# Side-chain replacements in a nanobody against ribosomal RNA large subunit methyltransferase H

The target is ribosomal RNA large subunit methyltransferase H from Thermoflavifilum, possibly a single domain of it. The site combines helical surfaces with neighbouring loops and the C-terminal tail.

Target sequence: MRIVIWAIAKKTAPGLEEAISEYEERLNRFIPMHTELIPPAQPTTDFQAARRIEADRVLQRLREKDYLVLLDEHGKAFSTSEWAAWMTERQMENISRLIFLIGGAYGVDKQLKQKARLMISLSRLTFPHQLARLILTEQLYRVFTILHHQPYHHES

Starting nanobody (VHH): QVQLQESGGGLVQAGGSLRLSCAASGTDLRFNIVGWYRQAPGKERELVAGILSGGATVYADSVKSRFTISRDNAKNTVYLQMNSLKPEDTAVYYCAALDFERAAAEYWGQGTQVTVSS

The predicted pose of the binder on its target:
């Protein structure tokens, strides 16, 4: 199993690339992982059409043994220990890619919600969409430090 | 229980500076994501600045280079240094913490008023 982060975005936010790369490097010591940027729809006032375009791009990339997780404010919030237990269960299943999708500015179309195996919430606090990748990557690293009985490293 | 207490708000002339403080008890802010939010009358609450548990910082475009978020681990306190204040910075400012050890539980201070006169 490998972890894949899909982010609907044109580029990584300025000033976050170094911090994200650090956590991605640390996470790769435990499990193969990478991030792919999926192009967002062009700016529009027709939000439903934009969500459908972005959903089609995601569905085009999905494979049979993928496990799709959506990041959604209405999703389930896990403690770090619940994340670790959930991750152990996923590693025991026949999953090729464990995929975390960070949706675009328009939200996520119902087709993707129907396809997802889980919806999770990282925070009920409003954060810039670009911060979600950093938060997710840090949380995944923390989970794997628990699974491997290592102390979590804090950078000040 | 977790408590966040803001201080440092007040009235200031445009171009002036203020420093807000958010002191925490019942949680260690080193292991939280801490944000400063503001809400102007008739507007939605917005993130102004944030500091992640690993120390990375983020800022809203409207306050970039004028505001600085920092953390004093010994005092379990997060600060917002606000320089070159503008009338549009007038709002109630809230400190918020996100505790991932408690299933992303969120905690809020009561808010502190910042008023910038022209």
């Amino acid at each position: 199993m490998r972890i894949v982060i899909w982010a609907i975005a044109k580029k990584t936010a300025p000033g976050l690339e170094e911090a994200i790369s650090e956590y991605e490097e640390r996470l790769n010591r435990f499990i193969p992982m990478h991030t792919e940027l999926i192009p967002p729809a062009q700016p529009t006032t027709d939000f439903q059409a934009a969500r459908r375009i972005e959903a089609d791009r995601v569905l085009q990339r999905l494979r049979e043994k993928d496990y799709l997780v959506l990041l959604d404010e209405h999703g389930k919030a896990f403690s770090t220990s619940e994340w670790a237990a959930w991750m152990t269960e996923r590693q025991m299943e026949n999953i090729s890619r464990l995929i975390f999708l960070i949706g675009g500015a328009y939200g996520v179309d119902k087709q993707l919600k129907q396809k997802a195996r889980l919806m999770i919430s990282l925070s009920r606090l409003t954060f810039p969409h670009q911060l979600a990748r950093l938060i997710l990557t840090e949380q995944l690293y923390r989970v794997f430090t628990i699974l491997h009985h290592q102390p979590y490293h804090h950078e000040s | 229980q977790v408590q966040l207490q803001e201080s440092g708000g007040g009235l200031v002339q445009a171009g002036g500076s203020l420093r807000l403080s958010c002191a925490a008890s019942g949680t260690d802010l080193r292991f939280n994501i801490v944000g400063w939010y503001r809400q102007a009358p008739g507007k939605e609450r917005e993130l102004v600045a944030g500091i992640l548990s690993g120390g990375a910082t983020v800022y809203a475009d409207s306050v970039k280079s004028r505001f600085t978020i920092s953390r004093d681990n010994a005092k379990n306190t997060v600060y917002l240094q606000m320089n070159s204040l503008k009338p549009e910075d007038t709002a109630v400012y809230y400190c918020a913490a996100l505790d991932f050890e408690r299933a992303a539980a969120e905690y809020w201070g009561q808010g502190t008023q910042v008023t910038v006169s022209s």

Numbering is sequential along each chain and follows no antibody scheme. All structures are computed, and each outcome comes from comparing predicted interfaces rather than from measurement. Every candidate is built on the best design so far, the incumbent.

## 1. F31G/A103V

With F31G/A103V included, the binder is predicted to underperform the starting design, which remains the incumbent. Originally, CDR1 Phe31 rests on target His154, and CDR3 Ala103 on target Phe78 and Ser79. The candidate cannot be placed reliably, so contacts do not explain the loss.

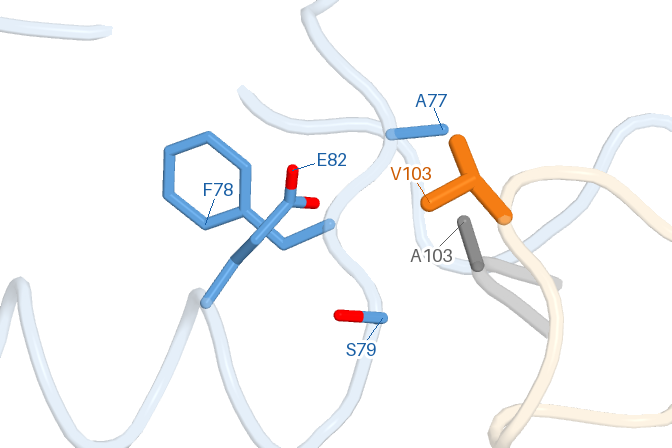
A103V beside target Phe78 and Ser79, with the old side chain gray, the new one orange and target residues blue. The close-ups each come from a single predicted structure, whose polar contacts are dashed; the description keeps to bonds found in a majority of the models.

## 2. G54L

G54L is predicted to favor binding. In CDR2, Gly54 only grazes the target, whereas leucine packs against target Tyr23, Arg26 and Tyr141 and forms a backbone hydrogen bond to target Glu138. Covering these rings with a nonpolar side chain probably supplies the gain. The candidate becomes the incumbent.

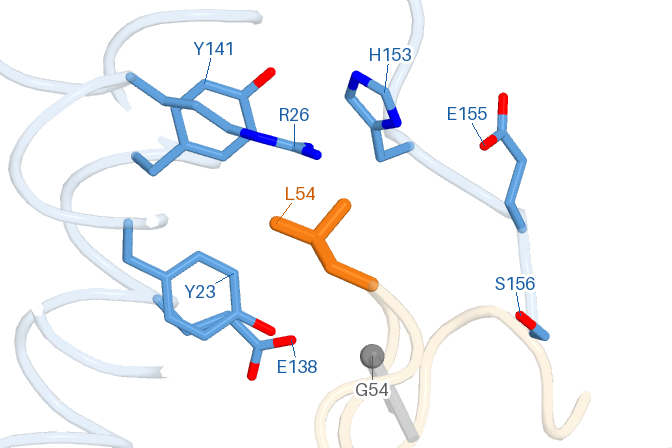
G54L with target Tyr23, Arg26, Glu138 and Tyr141.

## 3. L54F/A104L

The L54F/A104L form is expected to grip the target less tightly and is dropped. Phe54 keeps target Tyr23 and Tyr141, trading Arg26 for packing on Glu138 and Tyr152. In CDR3, Leu104 reaches target Ala77 and Leu122, but the binder's Ala103 loses target Phe78. Either larger side chain could be responsible.

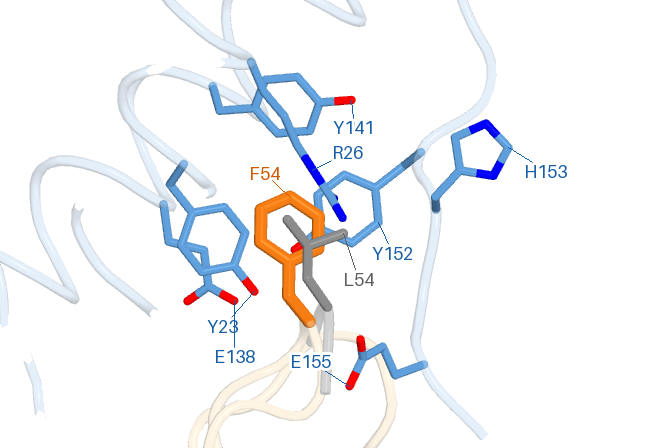
L54F with target Tyr23, Arg26, Tyr141 and Tyr152.

## 4. V58F/F100Y

V58F/F100Y probably brings a gain in predicted affinity and is carried forward. In CDR2, Phe58 keeps target Leu131 and exchanges Leu16 for Pro128, a nonpolar surface suited to a ring. In CDR3, Tyr100 retains the backbone pairing with target Thr80 and loses packing on Ile135, while its hydroxyl bonds to the backbone of target Leu122. The two contributions cannot be separated.

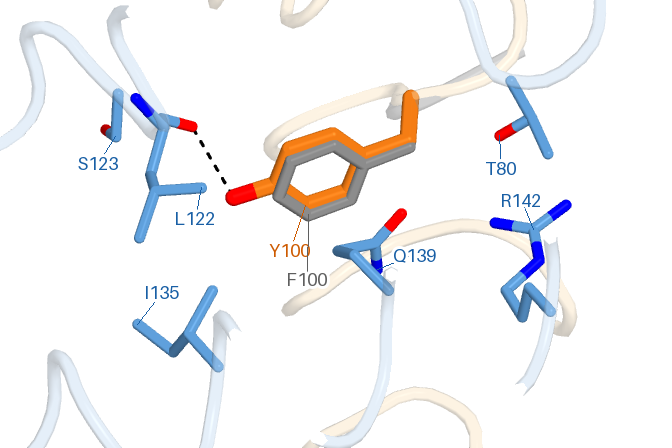
F100Y with target Thr80, Leu122, Ile135 and Gln139.

## 5. I33E/T57R

With I33E/T57R in place, modelled engagement is worse than the incumbent's. CDR1 Ile33 packs on target Phe127 and Ile135. Glutamate loses Ile135 and, although it hydrogen-bonds to target Gln139, sits near the like charge of target Glu138. That repulsion may outweigh the salt bridge to target Glu155 made by Arg57, where CDR2 Thr57 had no steady contact.

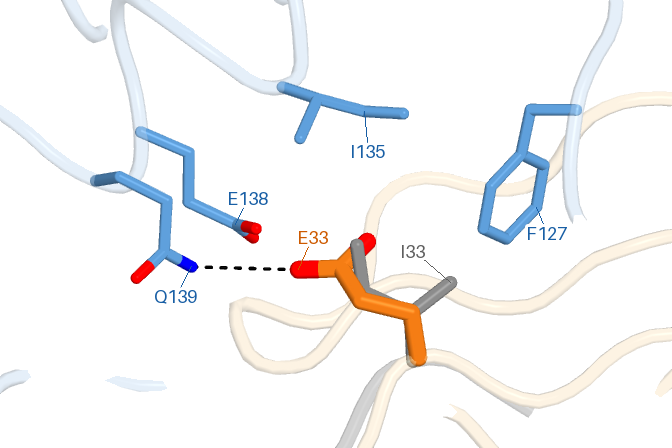
I33E with target Phe127, Ile135, Glu138 and Gln139.

## 6. R30Y/A103S

As long as it carries R30Y/A103S, the binder is expected to trail the incumbent. In CDR1, Tyr30 contacts target His153 instead of His154. Ser103 hydrogen-bonds to target Glu82 and the Ser79 backbone but leaves Phe78. Binder Ile33 and Leu54 also shed packing, which the new polar contacts apparently fail to offset.

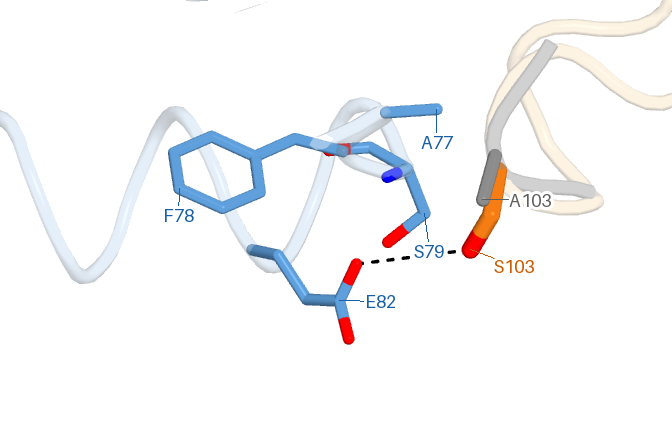
A103S with target Phe78, Ser79 and Glu82.

## 7. S53Y/G55S

For S53Y/G55S, the computed effect on binding is unfavorable. In CDR2, Tyr53 stays on target Tyr152 and bonds to its backbone, while Ser55 finds no steady partner. Binder positions 53 and 54 both lose their backbone hydrogen bonds to target Glu138, suggesting that the loop is less well anchored.

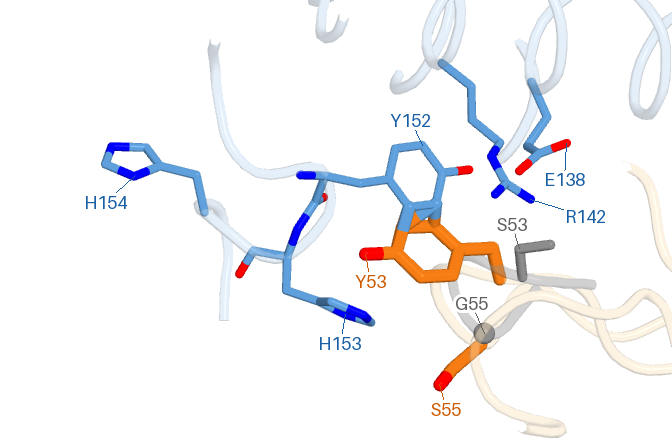
S53Y/G55S near target Glu138, Arg142 and Tyr152.

## 8. R30H/A56V

The R30H/A56V form holds the target less tightly in the prediction. His30 loses the contact Arg30 made with target His154. CDR2 Val56 packs on target Ala19 and Tyr23, which alanine only brushed, but binder Ile33 and Leu47 both leave target Phe127. The local gain may come at the expense of fit elsewhere.

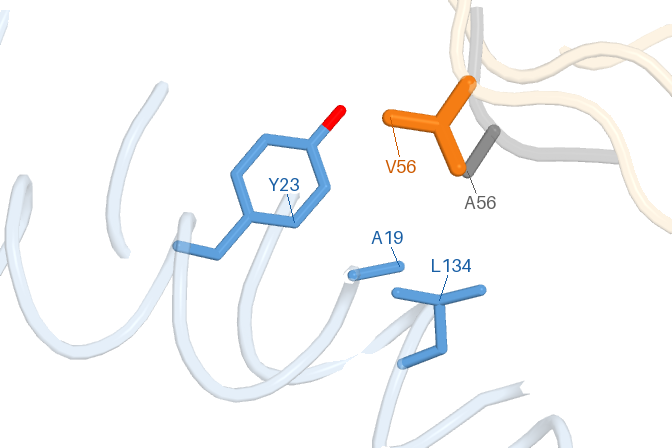
A56V with target Ala19, Tyr23 and Leu134.

## 9. L54Y/T57V

The modelled result of L54Y/T57V is probably a loss in affinity. Tyr54 keeps most of leucine's partners but gives up target His153 and His154, and Val57, like threonine, makes no lasting contact. A rigid ring may fit position 54 less well, although neither aromatic replacement is tested alone.

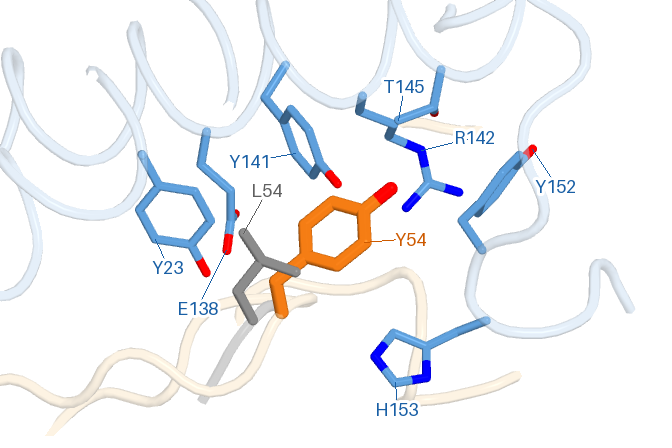
L54Y with target Tyr23, Tyr141, Tyr152 and His153.

## 10. I51K

With I51K in place, the target is predicted to be engaged about as well as by the incumbent, which stays. CDR2 Ile51 has no steady contact, and lysine adds a salt bridge to target Glu155. The cost of shedding water from both charges may cancel their attraction.

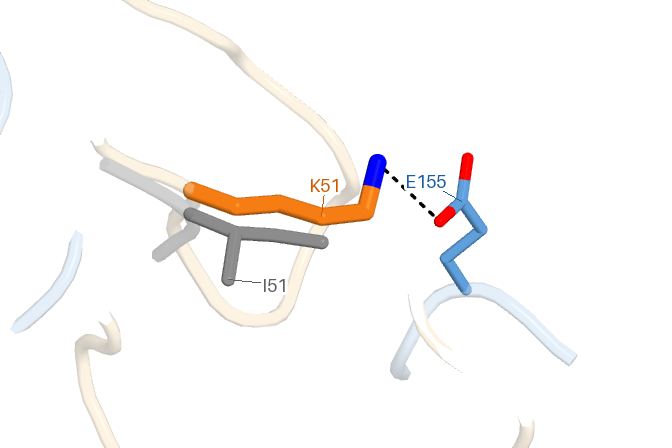
I51K with target Glu155.

## 11. L52Q/L54I

With L52Q/L54I included, the binder is predicted to fall far behind the incumbent. CDR2 Leu52 normally packs on target Leu134, Ile135 and Glu138, beside the cluster around binder Leu54. A polar amide at 52 or altered branching at 54 could disturb this packing, but with no dependable pose both explanations are conjecture.

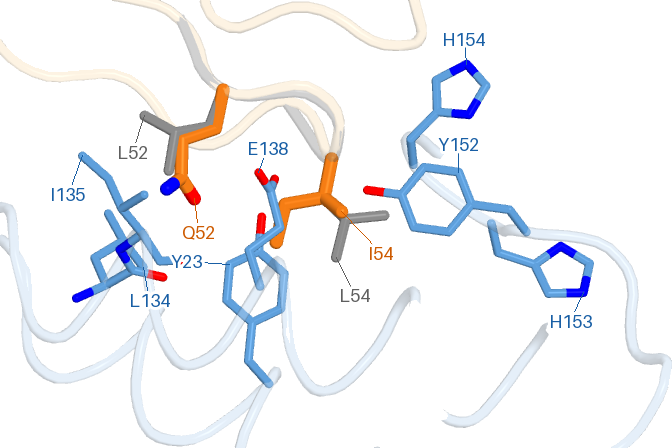
L52Q/L54I laid onto the incumbent's pose, near target Tyr23, Leu134, Ile135 and Glu138.

## 12. L54G/A104G

L54G/A104G is computed to be unfavorable for binding. Gly54 retains the backbone hydrogen bond to target Glu138 but none of leucine's packing, while position 104 makes little contact before or after. Binder Glu101 also loses its salt bridge to target Arg142. The result agrees with candidate 2 on the value of leucine.

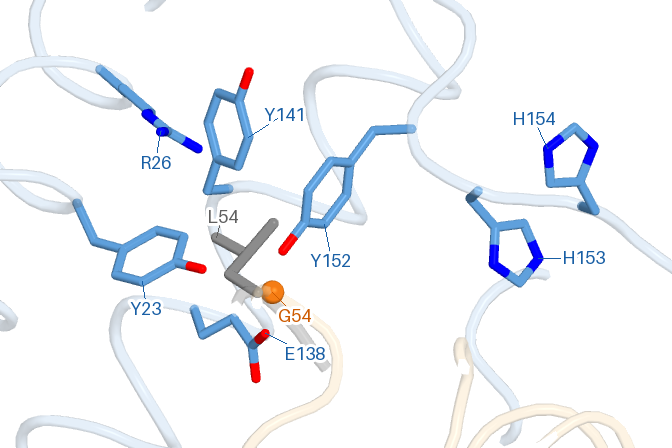
L54G with target Tyr23, Glu138, Tyr141 and Tyr152.

## 13. F31I/A96L

The F31I/A96L form is predicted to grip more tightly and becomes the incumbent. Ile31 keeps the backbone hydrogen bond to target Arg142 but loses the ring's packing on Arg142 and Tyr152. CDR3 Leu96 packs on target Leu125, which alanine scarcely reached. This nonpolar contact is a plausible source of the gain, although neither replacement is tested alone.

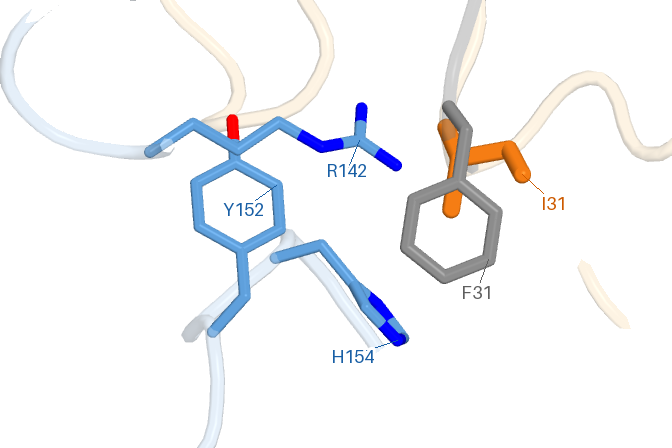
F31I with target Arg142, Tyr152 and His154.

## 14. L96G

For L96G, the prediction points to a probable loss in affinity. Glycine abandons target Leu125, and binder Phe58 and Tyr100 lose some packing. Binder Ile33 and Leu47 regain target Phe127, evidently without compensating. This single replacement supports a role for nonpolar bulk at 96, so leucine stays.

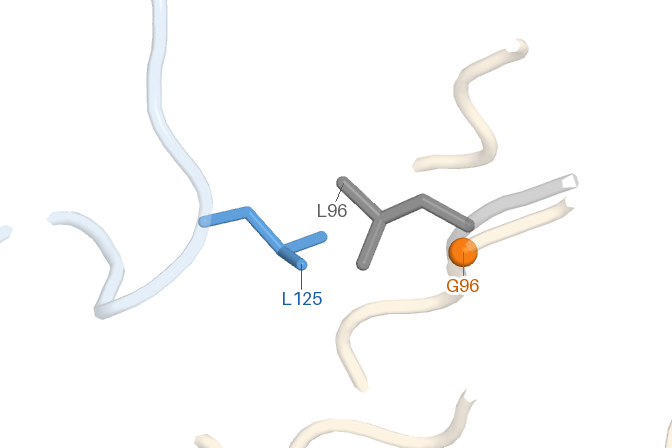
L96G with target Leu125.

## 15. T57R

With T57R in place, modelled engagement is about equal to the incumbent's, and threonine is retained. Thr57 only skims target Leu16. Arginine forms a salt bridge to target Glu155, while binder Phe58 loses Leu16. This neutral result suggests that I33E caused the loss in candidate 5, though the background differs.

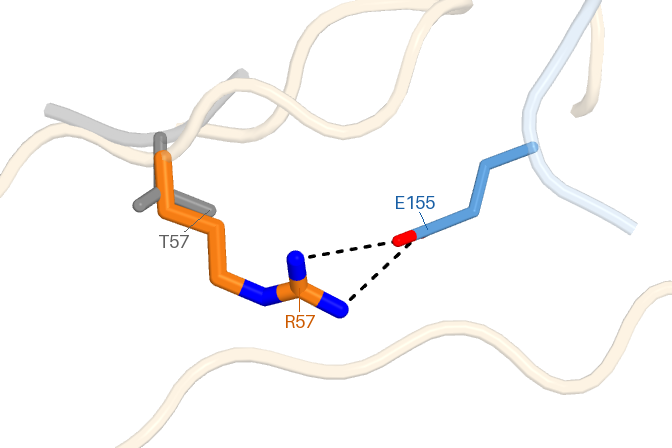
T57R with target Glu155.

## 16. L54Q/A103W

As long as L54Q/A103W is present, the binder is expected to perform far worse than the incumbent. Gln54 keeps target Tyr23 and Glu138 but loses Tyr141 and His153. Trp103 reaches target Glu82 while leaving Ala77 and Phe78. Polarity at 54 and bulk at 103 may both disrupt close packing.

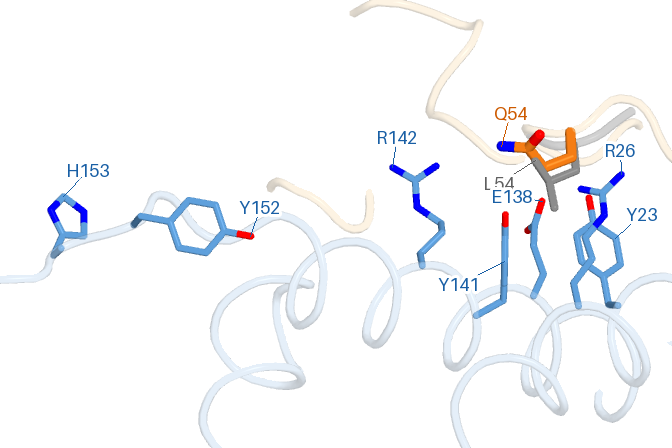
L54Q with target Tyr23, Glu138, Tyr141 and His153.

## The final design

Candidate 13 is the overall best, carrying F31I/G54L/V58F/A96L/F100Y. It is predicted to bind far better than the starting design, with moderate confidence in the modelled interface.

Final sequence: QVQLQESGGGLVQAGGSLRLSCAASGTDLRINIVGWYRQAPGKERELVAGILSLGATFYADSVKSRFTISRDNAKNTVYLQMNSLKPEDTAVYYCLALDYERAAAEYWGQGTQVTVSS

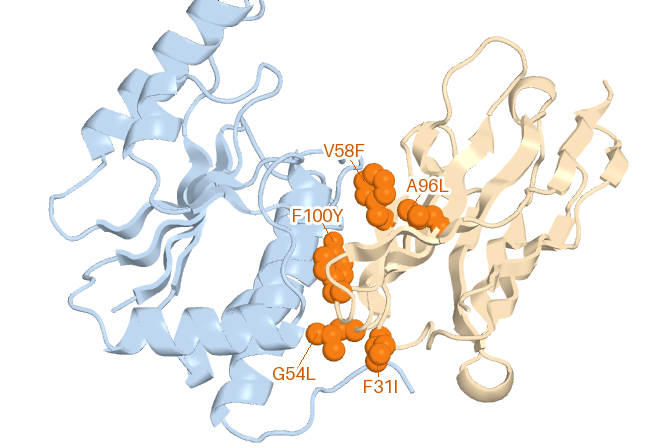
The final complex, with the target pale blue, the binder pale orange and side chains that differ from the start as orange spheres.

## What this target wants from a binder

The predictions most clearly favor leucine at binder position 54, against target Tyr23 and Tyr141, and at 96, against target Leu125. Binder Ile33, Leu52 and Phe58 cover the nonpolar surface around target Leu131, Leu134 and Ile135. Phe58 and Tyr100 are supported only as a pair, and Ile31 only alongside Leu96.

The favored design also has polar anchors: binder Tyr100 bonds to the target's Thr80 and Leu122 backbones, the backbone of binder residues 53 and 54 to target Glu138, and binder Glu101 to target Arg142.

The predictions discourage glycine at binder positions 54 and 96. More tentatively, because the evidence comes from paired replacements, they disfavor an acid at 33, polar side chains at 52 or 54, rings at 53 or 54, and replacing Arg30 or Ala103. Added salt bridges to target Glu155 bring no predicted benefit.